Q: The target is a glucose/sorbosone dehydrogenase domain-containing protein, with this sequence: MLTLLGNNRFAFAIDPKSKAVWSGGAGQDSLSGGHPYEYLDPVSTRPTPSDYGWPVCEENHVAYTQEANCSTIIIPKLVFPAYSTIIGATFYPLKLNGLPYAFPAKWRGSLFVSMRGSWHVNSSGVPWDAPHVAFVPFGLKTRMPIKSVNWGDPYSQWIEFFTGFQDAKGNRIGRCTGVAVGPKGSLFVADDTTGNIYRIRPTTANC

The starting minibinder is: SPEYTIDNLAPGSEGDSPDAKTKPVPPGLDLKKNYPAIRDAVKVQIAHAKADGDEELTRQLIADYETVLRAMQ

Computed backbone of the complex, before any changes:
Amino acid sequence: MLTLLGNNRFAFAIDPKSKAVWSGGAGQDSLSGGHPYEYLDPVSTRPTPSDYGWPVCEENHVAYTQEANCSTIIIPKLVFPAYSTIIGATFYPLKLNGLPYAFPAKWRGSLFVSMRGSWHVNSSGVPWDAPHVAFVPFGLKTRMPIKSVNWGDPYSQWIEFFTGFQDAKGNRIGRCTGVAVGPKGSLFVADDTTGNIYRIRPTTANC
Amino acid sequence: SPEYTIDNLAPGSEGDSPDAKTKPVPPGLDLKKNYPAIRDAVKVQIAHAKADGDEELTRQLIADYETVLRAMQ
Repeated sequence: MLTLLGNNRFAFAIDPKSKAVWSGGAGQDSLSGGHPYEYLDPVSTRPTPSDYGWPVCEENHVAYTQEANCSTIIIPKLVFPAYSTIIGATFYPLKLNGLPYAFPAKWRGSLFVSMRGSWHVNSSGVPWDAPHVAFVPFGLKTRMPIKSVNWGDPYSQWIEFFTGFQDAKGNRIGRCTGVAVGPKGSLFVADDTTGNIYRIRPTTANC
Repeated sequence: SPEYTIDNLAPGSEGDSPDAKTKPVPPGLDLKKNYPAIRDAVKVQIAHAKADGDEELTRQLIADYETVLRAMQ
């Protein structure tokens, strides 16, 4: 059973090597400053039902109440800042042969994550998180992010890849929703506010 | 020239074709501002490939590392 613990927003991707199903969610909005983190986890490898602690525990076994026992909840393998609004995810292929627009080796089997950005704003009215696509480098043998979770820094495991959808004043020119790899190796990113579909590929073709 | 291109696909385009019709890309969209983070991630990937004894992957990742450094110039 896929986890639905927390908000209903989540992404879904199948690891091309391990076949693990990666999915995630977010906890309660605005429960603590910068928490809970949003997450992705290989939920198909976890005990069922999968307990990620909503609503009384957050990531890393932190309890919201004195009576909560958080010692047995699942620790997710990949985290993102609170309010990111993770919507889409896709793994880049492992086998690059026959893909004329294949990304270089550094992307093989890594995860692209589409984030729609926050609707929550700071005191100046600027949304906390901009829409963007991130990538998460994965170990080819471990099939895990190359960095372990850092509970003090929800930015440490991933890298902004496709950005610029929001300026410093919070004005948005789009919001990322879908992300997929095409039959020739290009990355496609959908934007549900404009209807645009962006294609990202190497400037020169392979083959 | 940039390592990657961003295309904004026009409706009805044959998406992954080199001849796909495009429309203007909104100003401000960017792929390159995080090259220092990409550089550091590739360095870790190189260390892992070397530890695994994967010489072909190590060569490919070193070439990628050099491409990232060139893109940062």

A: All structures and binding changes here come from computer predictions, not measurements.

Q: What happens when binder Asp30 goes to Pro and Leu61 to Glu?

A: The pair is expected to hurt badly. Asp30 makes backbone hydrogen bonds with target Thr163, and proline, which has no amide hydrogen, loses that pairing. Leu61 rests against target Ala105 and Lys106, whereas Glu finds no stable partner. Either loss could be responsible, and the starting design remains the running best.

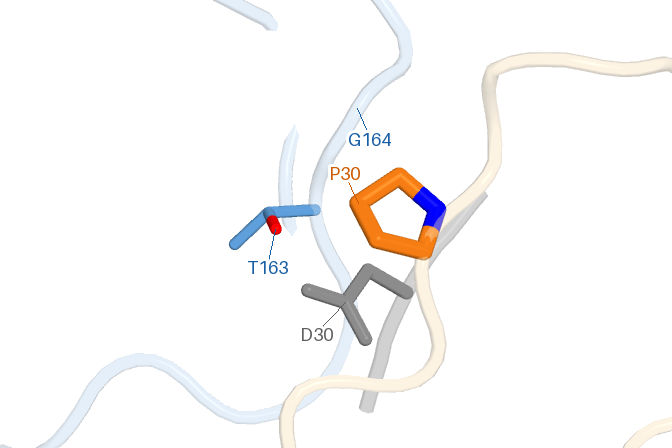
Asp30 to Pro near target Thr163 and Gly164, with the old side chain gray, the new one orange and target residues blue. In every panel, a dashed line is a polar contact in that particular model; some don't hold up in repeat predictions, and the text doesn't count them.

Q: What about Pro2 to Val with Asp64 to Val?

A: This is also expected to hurt a great deal. Val2 trades a backbone hydrogen bond to target Thr203 for contact with Pro104. In the second helix, Asp64 hydrogen-bonds to the backbone of target Ala105 and Lys106, which valine's side chain cannot do. The binder shifts, its first helix loses contact with Lys106, and neither mutation is kept.

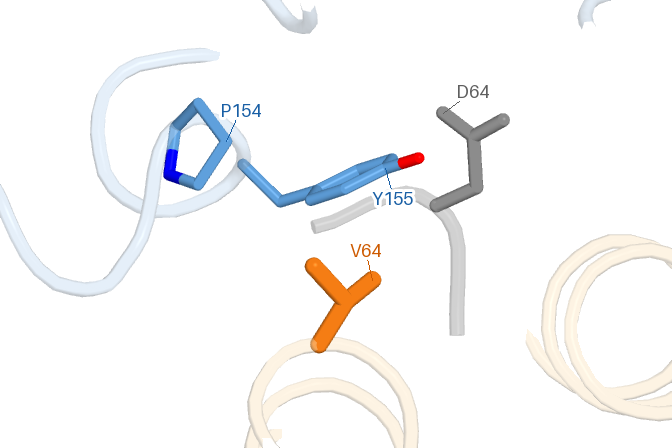
Asp64 to Val with target Pro154 and Tyr155, the earlier binder overlaid on the new pose.

Q: And Val42 to Ile with His48 to Gln, in the first helix?

A: These are expected to help, and both enter the running best. Ile42 keeps valine's contact with target Lys106 using a larger side chain. His48 only grazes target Ile146, and Gln48 lightly brushes Gly139, Leu140 and Thr142. Binder Ile38 also reaches target Trp107. The helix may sit more snugly, though these small changes don't clearly explain the gain.

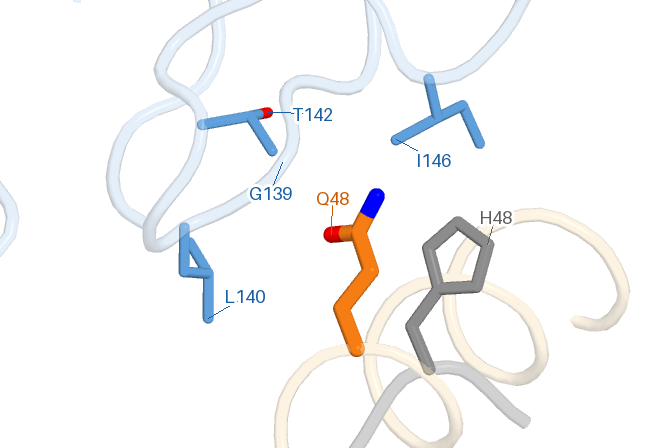
His48 to Gln beside target Gly139, Leu140, Thr142 and Ile146.

Q: How do Leu9 to Trp, Pro18 to Asp and Gln45 to Tyr fare?

A: Little change is expected, so they are left behind. Asp18 gains a salt bridge to target Arg201 and a hydrogen bond to Tyr101. Tyr45 keeps glutamine's bond to target Phe138 and adds Lys106, Ser110 and Pro137. Trp9, however, gives up leucine's packing on target Phe188 and Arg199 for Ile197, so gains and losses may cancel.

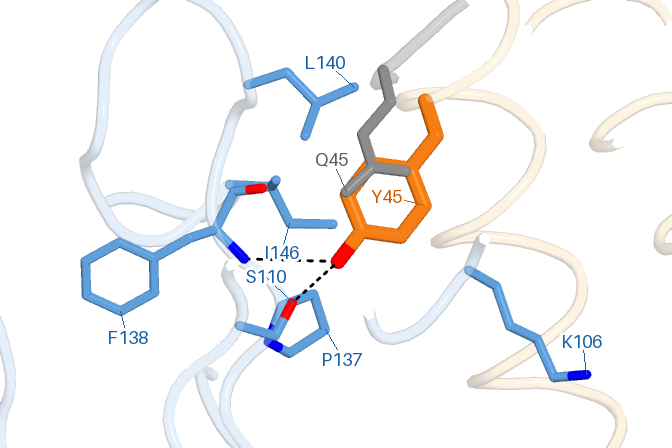
Gln45 to Tyr among target Lys106, Ser110, Pro137, Phe138, Leu140 and Ile146.

Q: What does Glu3 to Gln do alongside Val44 to Ala?

A: It is expected to hurt, and the pair is dropped. Neutral Gln3 keeps the backbone bonds to target Thr203 but loses the salt bridge to Lys106. Ala44 is too short to keep valine's hold on target Ile146. The lost hydrophobic contact may matter, but its share can't be separated out.

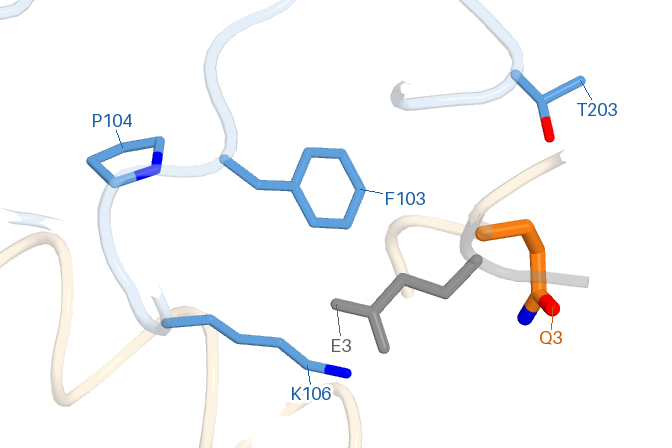
Glu3 to Gln near target Phe103, Pro104, Lys106 and Thr203.

Q: Suppose Asp7 becomes Tyr and Lys32 becomes Arg?

A: Predicted binding stays about level, and so the running best stands. In the first strand, Tyr7 loses the salt bridge to target Arg199 but keeps the backbone pairing, lies against both Arg199 and Arg201, and hydrogen-bonds to the latter. That may compensate. Arg32 repeats lysine's contacts with target Glu160, Phe161 and Thr163.

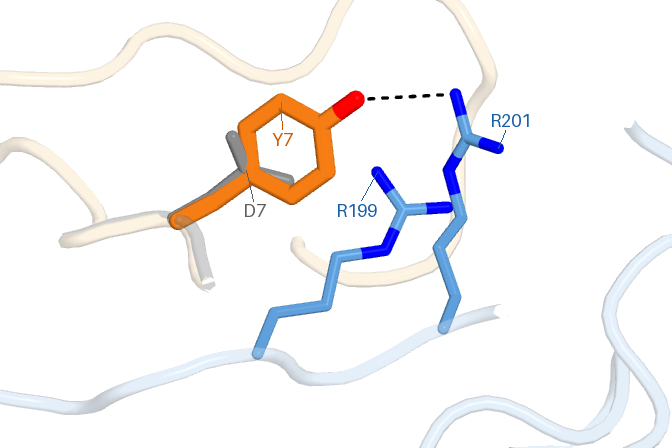
Asp7 to Tyr beside target Arg199 and Arg201.

Q: What comes of Asp16 to Glu with Leu31 to Ile?

A: No real difference is expected, and neither is carried forward. Loop residue Asp16 already hydrogen-bonds to target Lys184 and Ser186. The longer Glu also reaches Tyr101, Gly182 and Gly185, with no evident benefit. Ile31 meets the same target residues as leucine: Phe161, Phe162 and Ile200.

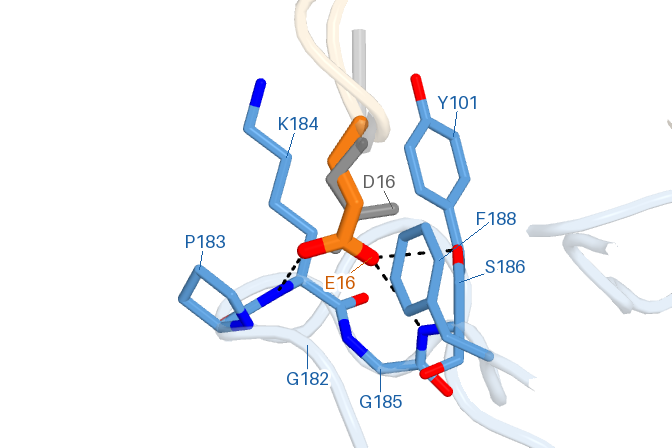
Asp16 to Glu with target Tyr101, Phe188 and the stretch from Gly182 to Ser186.

Q: And Leu31 to Ile paired with Lys33 to Leu?

A: That combination is expected to help and becomes the running best. Lys33 has no lasting contact, but Leu33 takes over the hydrophobic patch of target Phe161, Phe162 and Ile200. Ile31 moves along to Phe162, Phe165 and Tyr198. Since Ile31 brought no gain in the previous step, Leu33 is the likelier cause, perhaps by letting the binder cover more nonpolar surface.

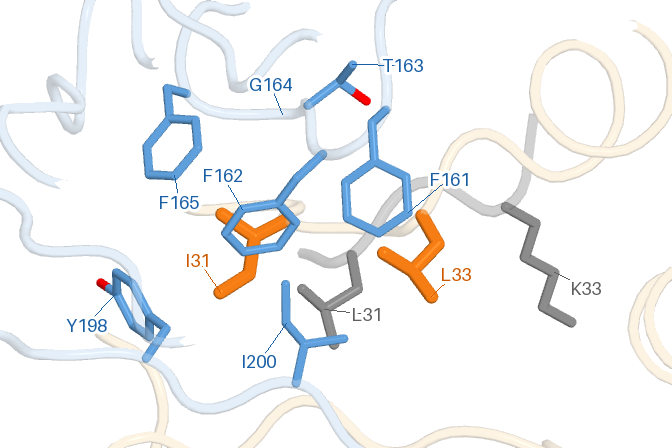
Leu31 to Ile and Lys33 to Leu near target Phe161, Phe162, Phe165, Tyr198 and Ile200, the earlier binder overlaid on the new pose.

Q: How about Asp52 to Lys with Leu61 to Trp?

A: They are expected to hurt severely and are discarded. Asp52 contacts target Lys141, while Lys52 makes no firm contact, possibly because like charges repel. Trp61 trades target Ala105 for Trp107 while staying on Lys106, and its bulk may unsettle the neighboring helix, where binder Ala37 and Ile38 lose contacts.

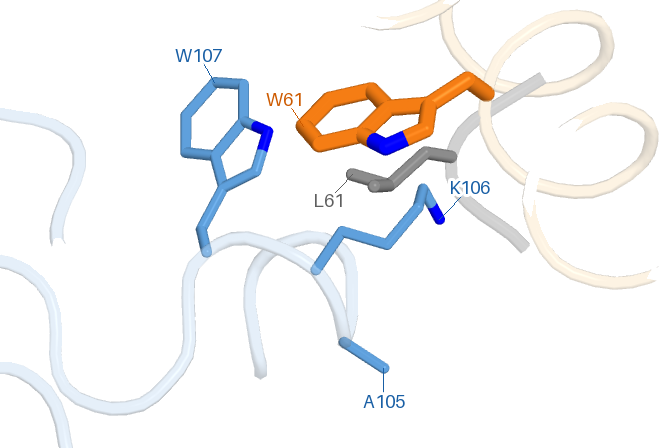
Leu61 to Trp beside target Ala105, Lys106 and Trp107.

Q: What if Leu29 goes to Ser and Ile31 returns to Leu?

A: The expected effect is negligible, so the running best is unchanged. The small, polar Ser29 keeps target Ile173 but lets go of Phe165. Leu31 spreads onto target Gly164 and Ile173 while keeping isoleucine's contacts, so it may fill in for its neighbor.

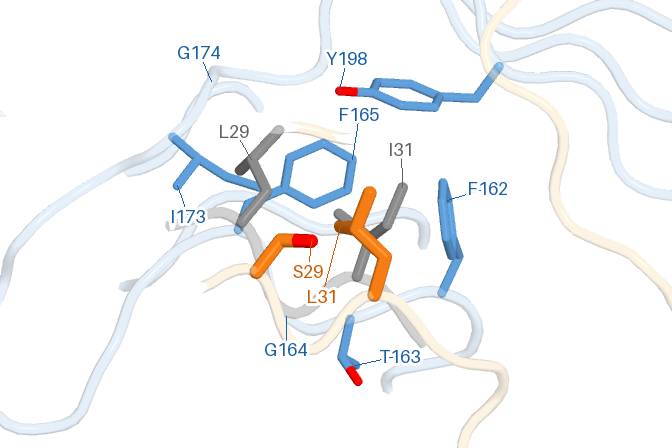
Ile31 to Leu and Leu29 to Ser near target Phe162, Phe165, Ile173 and Tyr198.

Q: What follows from Glu3 to Pro, Ile31 to Ser and Leu57 to Arg?

A: Together they are expected neither to help nor to hurt, and none is kept. Pro3 preserves the backbone bonds to target Thr203. Ser31 loses isoleucine's aromatic partners, while Arg57 stays on target Leu140 and adds a hydrogen bond to the Ala105 backbone. Either that offsets the loss or position 31 is dispensable with Leu33 present.

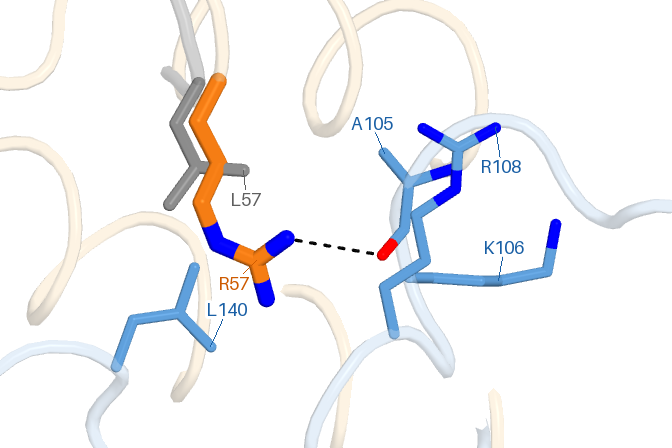
Leu57 to Arg near target Ala105, Lys106, Arg108 and Leu140.

Q: And Ile31 to Arg, Gln48 to Arg and Asp64 to Tyr?

A: This set is expected to hurt heavily and is dropped. Arg31 abandons the aromatic patch, and the binder repositions. Arg48 moves from target Ile146 to Asn122, Ser123 and Ser124, while Tyr64 leaves the Lys106 region for Tyr155 and Glu160. The larger side chains may not fit the earlier arrangement, though no single one can be blamed.

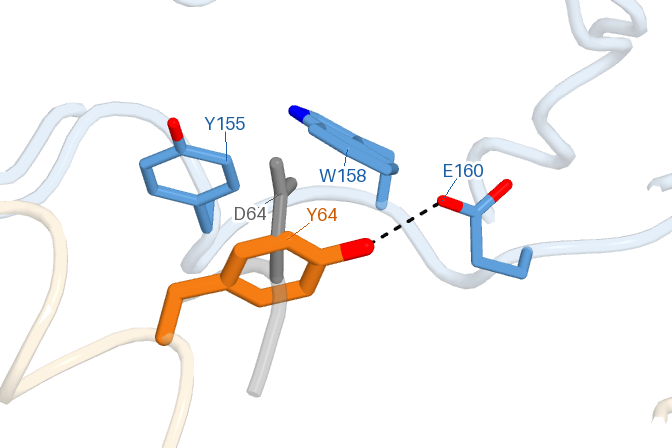
Asp64 to Tyr with target Tyr155, Trp158 and Glu160, the earlier binder overlaid on the new pose.

Q: What about Leu57 to Met with Asp64 to Met?

A: These too are expected to hurt sharply, and the running best stays. Met57 leaves target Leu140 for Ala105 and Arg108. Met64 touches target Pro104, Lys106 and Trp107 but loses aspartate's hydrogen bonds to the backbone there. Binder Tyr4 and Ile38 also lose Lys106, suggesting a wider disturbance around it.

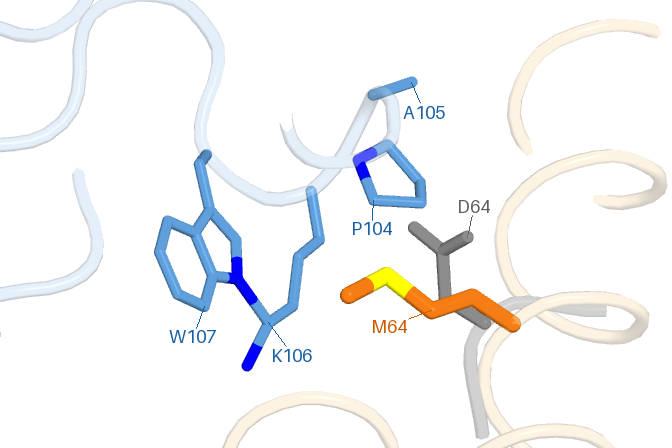
Asp64 to Met beside target Pro104, Ala105, Lys106 and Trp107.

Q: How do Tyr4 to Phe, Thr5 to Ile and Asp30 to Val turn out?

A: They are expected to help, and all three join the running best. Phe4 loses tyrosine's hydrogen bond to target Lys106 but keeps Phe103 and Pro202 and adds Trp107, Phe161, Ile200 and Arg201, a largely nonpolar pocket. Ile5 adds packing on target Arg201. Val30 pairs its backbone with target Thr163, which Asp30 by now hardly reaches. Both Ile and Val favor strands, so any of the three could contribute.

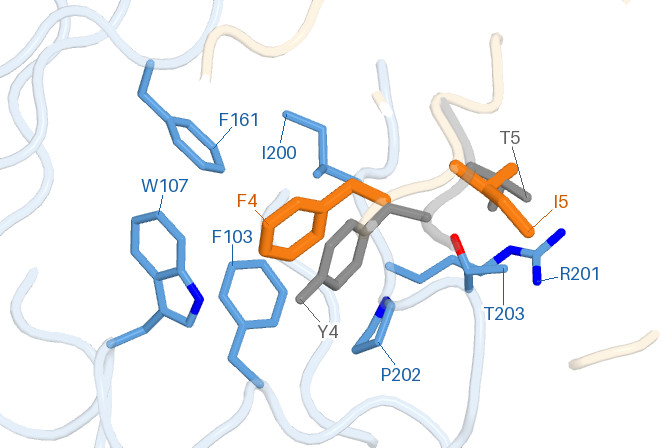
Tyr4 to Phe and Thr5 to Ile among target Phe103, Trp107, Phe161 and Ile200 through Thr203.

Q: What does Ile6 to Val do with Ile38 to Tyr?

A: Hardly any change is expected, and they are not adopted. Val6 still sits on target Phe162 and Tyr198. Tyr38 keeps target Lys106 and Trp107 and adds Ile159, while binder Leu33 loses Trp107. Both sites seem to tolerate some variation in size.

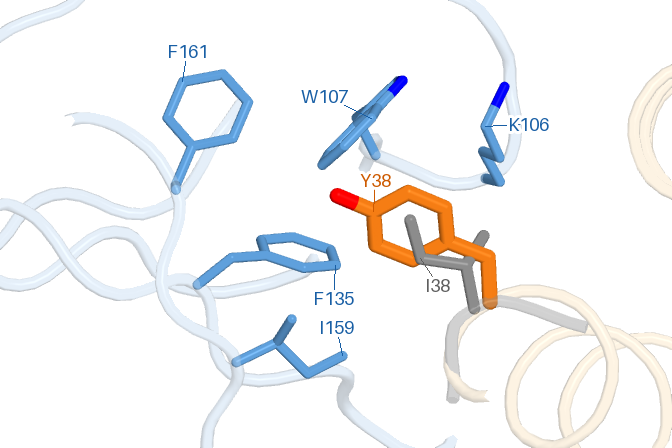
Ile38 to Tyr near target Lys106, Trp107, Phe135, Ile159 and Phe161.

Q: And Gln48 to Glu with Asp64 to Leu?

A: Binding is predicted to hold roughly steady, leaving the running best as it is. Gln48 now hydrogen-bonds to the target backbone from Leu140 to Thr142, and Glu48 makes similar bonds. Leu64 loses aspartate's hydrogen bonds but nestles against target Ala105 and Lys106. Those bonds therefore seem not to be essential, although new salt bridges from binder Asp52 and Asp54 to target Lys141 may mask a cost.

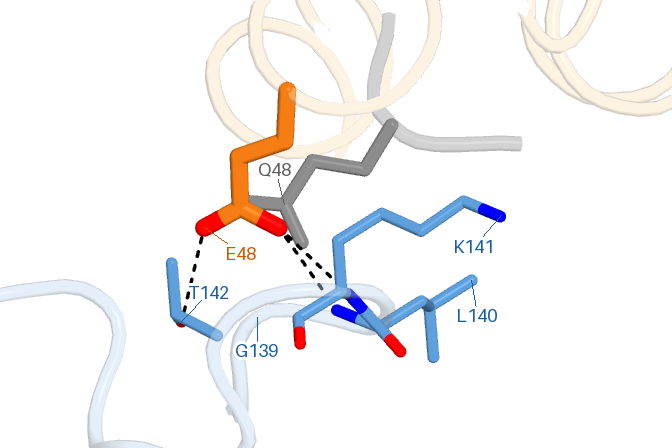
Gln48 to Glu beside target Gly139, Leu140, Lys141 and Thr142.

Q: What happens with Phe4 to Ile and Asp7 to Tyr?

A: The pair is expected to hurt greatly and is set aside. Ile4 leaves phenylalanine's pocket for target Phe162 and Tyr198. Tyr7 loses the salt bridges to target Arg199 and Arg201, and its backbone pairs with Ile197 instead of Arg199, suggesting the strand has slipped. Tyr7 was tolerated earlier, so losing the aromatic anchor at position 4 is the likelier cause.

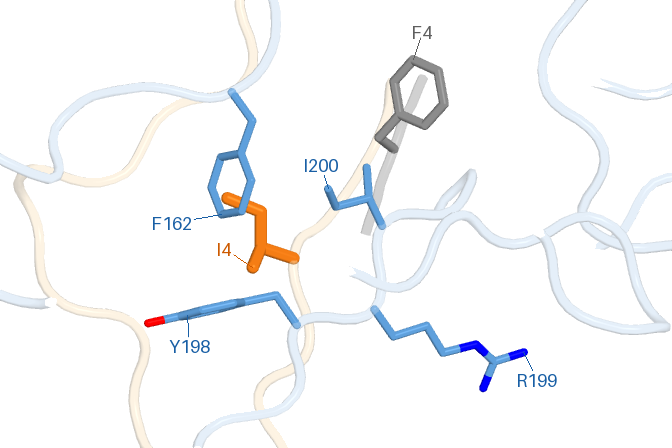
Phe4 to Ile with target Phe162, Tyr198, Arg199 and Ile200, the earlier binder overlaid on the new pose.

Q: What about Glu3 to Asp with Asp52 to Asn?

A: No appreciable change is expected, and neither is kept. The shorter Asp3 loses the salt bridge to target Lys106 but retains backbone pairing with Thr203. Asn52 loses a salt bridge to target Lys17, stays against Lys141 and hydrogen-bonds to the Leu140 backbone. Neither bridge appears crucial.

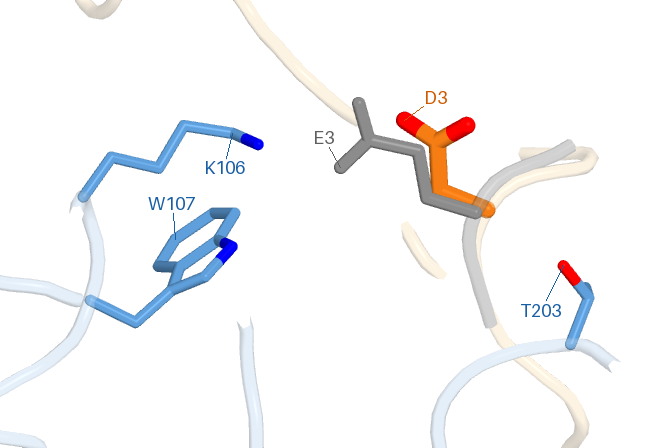
Glu3 to Asp near target Lys106, Trp107 and Thr203.

Q: Which design is best overall?

A: It combines Tyr4 to Phe, Thr5 to Ile, Asp30 to Val, Leu31 to Ile, Lys33 to Leu, Val42 to Ile and His48 to Gln. It is predicted to bind far better than the start, with a confidently modelled interface. Its sequence is: SPEFIIDNLAPGSEGDSPDAKTKPVPPGLVIKLNYPAIRDAIKVQIAQAKADGDEELTRQLIADYETVLRAMQ

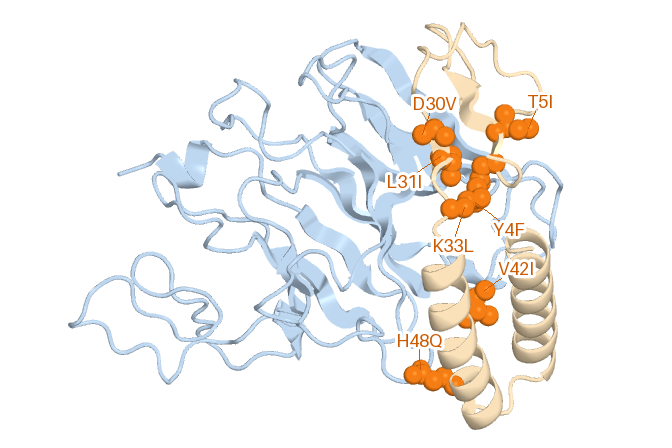
The final complex, with the target pale blue, the binder pale orange and side chains that differ from the start as orange spheres.

Q: What does this target want from a binder?

A: The predictions favor backbone pairing between binder residues 3 to 9 and target Ile197 to Thr203, and between binder residues 30 and 32 and target Thr163 and Phe161. They favor an aromatic anchor at position 4, with Phe in the best design, and branched nonpolar residues at 5, 6 and 30. Leu33 and a nonpolar residue at 31 suit the target's aromatic surface, though 31 is more forgiving. Asp or Glu at 16 suits the target's Lys184 loop.

On the helices, they favor nonpolar side chains at 38, 42 and 61 around target Lys106 and at 44 against Ile146. Gln or Glu at 48 and Asp or Asn at 52 suit the Lys141 loop. Asp64 is the safer choice, with Leu the only replacement tolerated.

The changes to avoid are Ile at 4, Pro at 30, positive charge at 31, 48 or 52, Glu or Trp at 61, and Val, Tyr or Met at 64. Each appears only alongside other mutations, so its individual cost is inferred. Extra contacts alone often bring no predicted gain.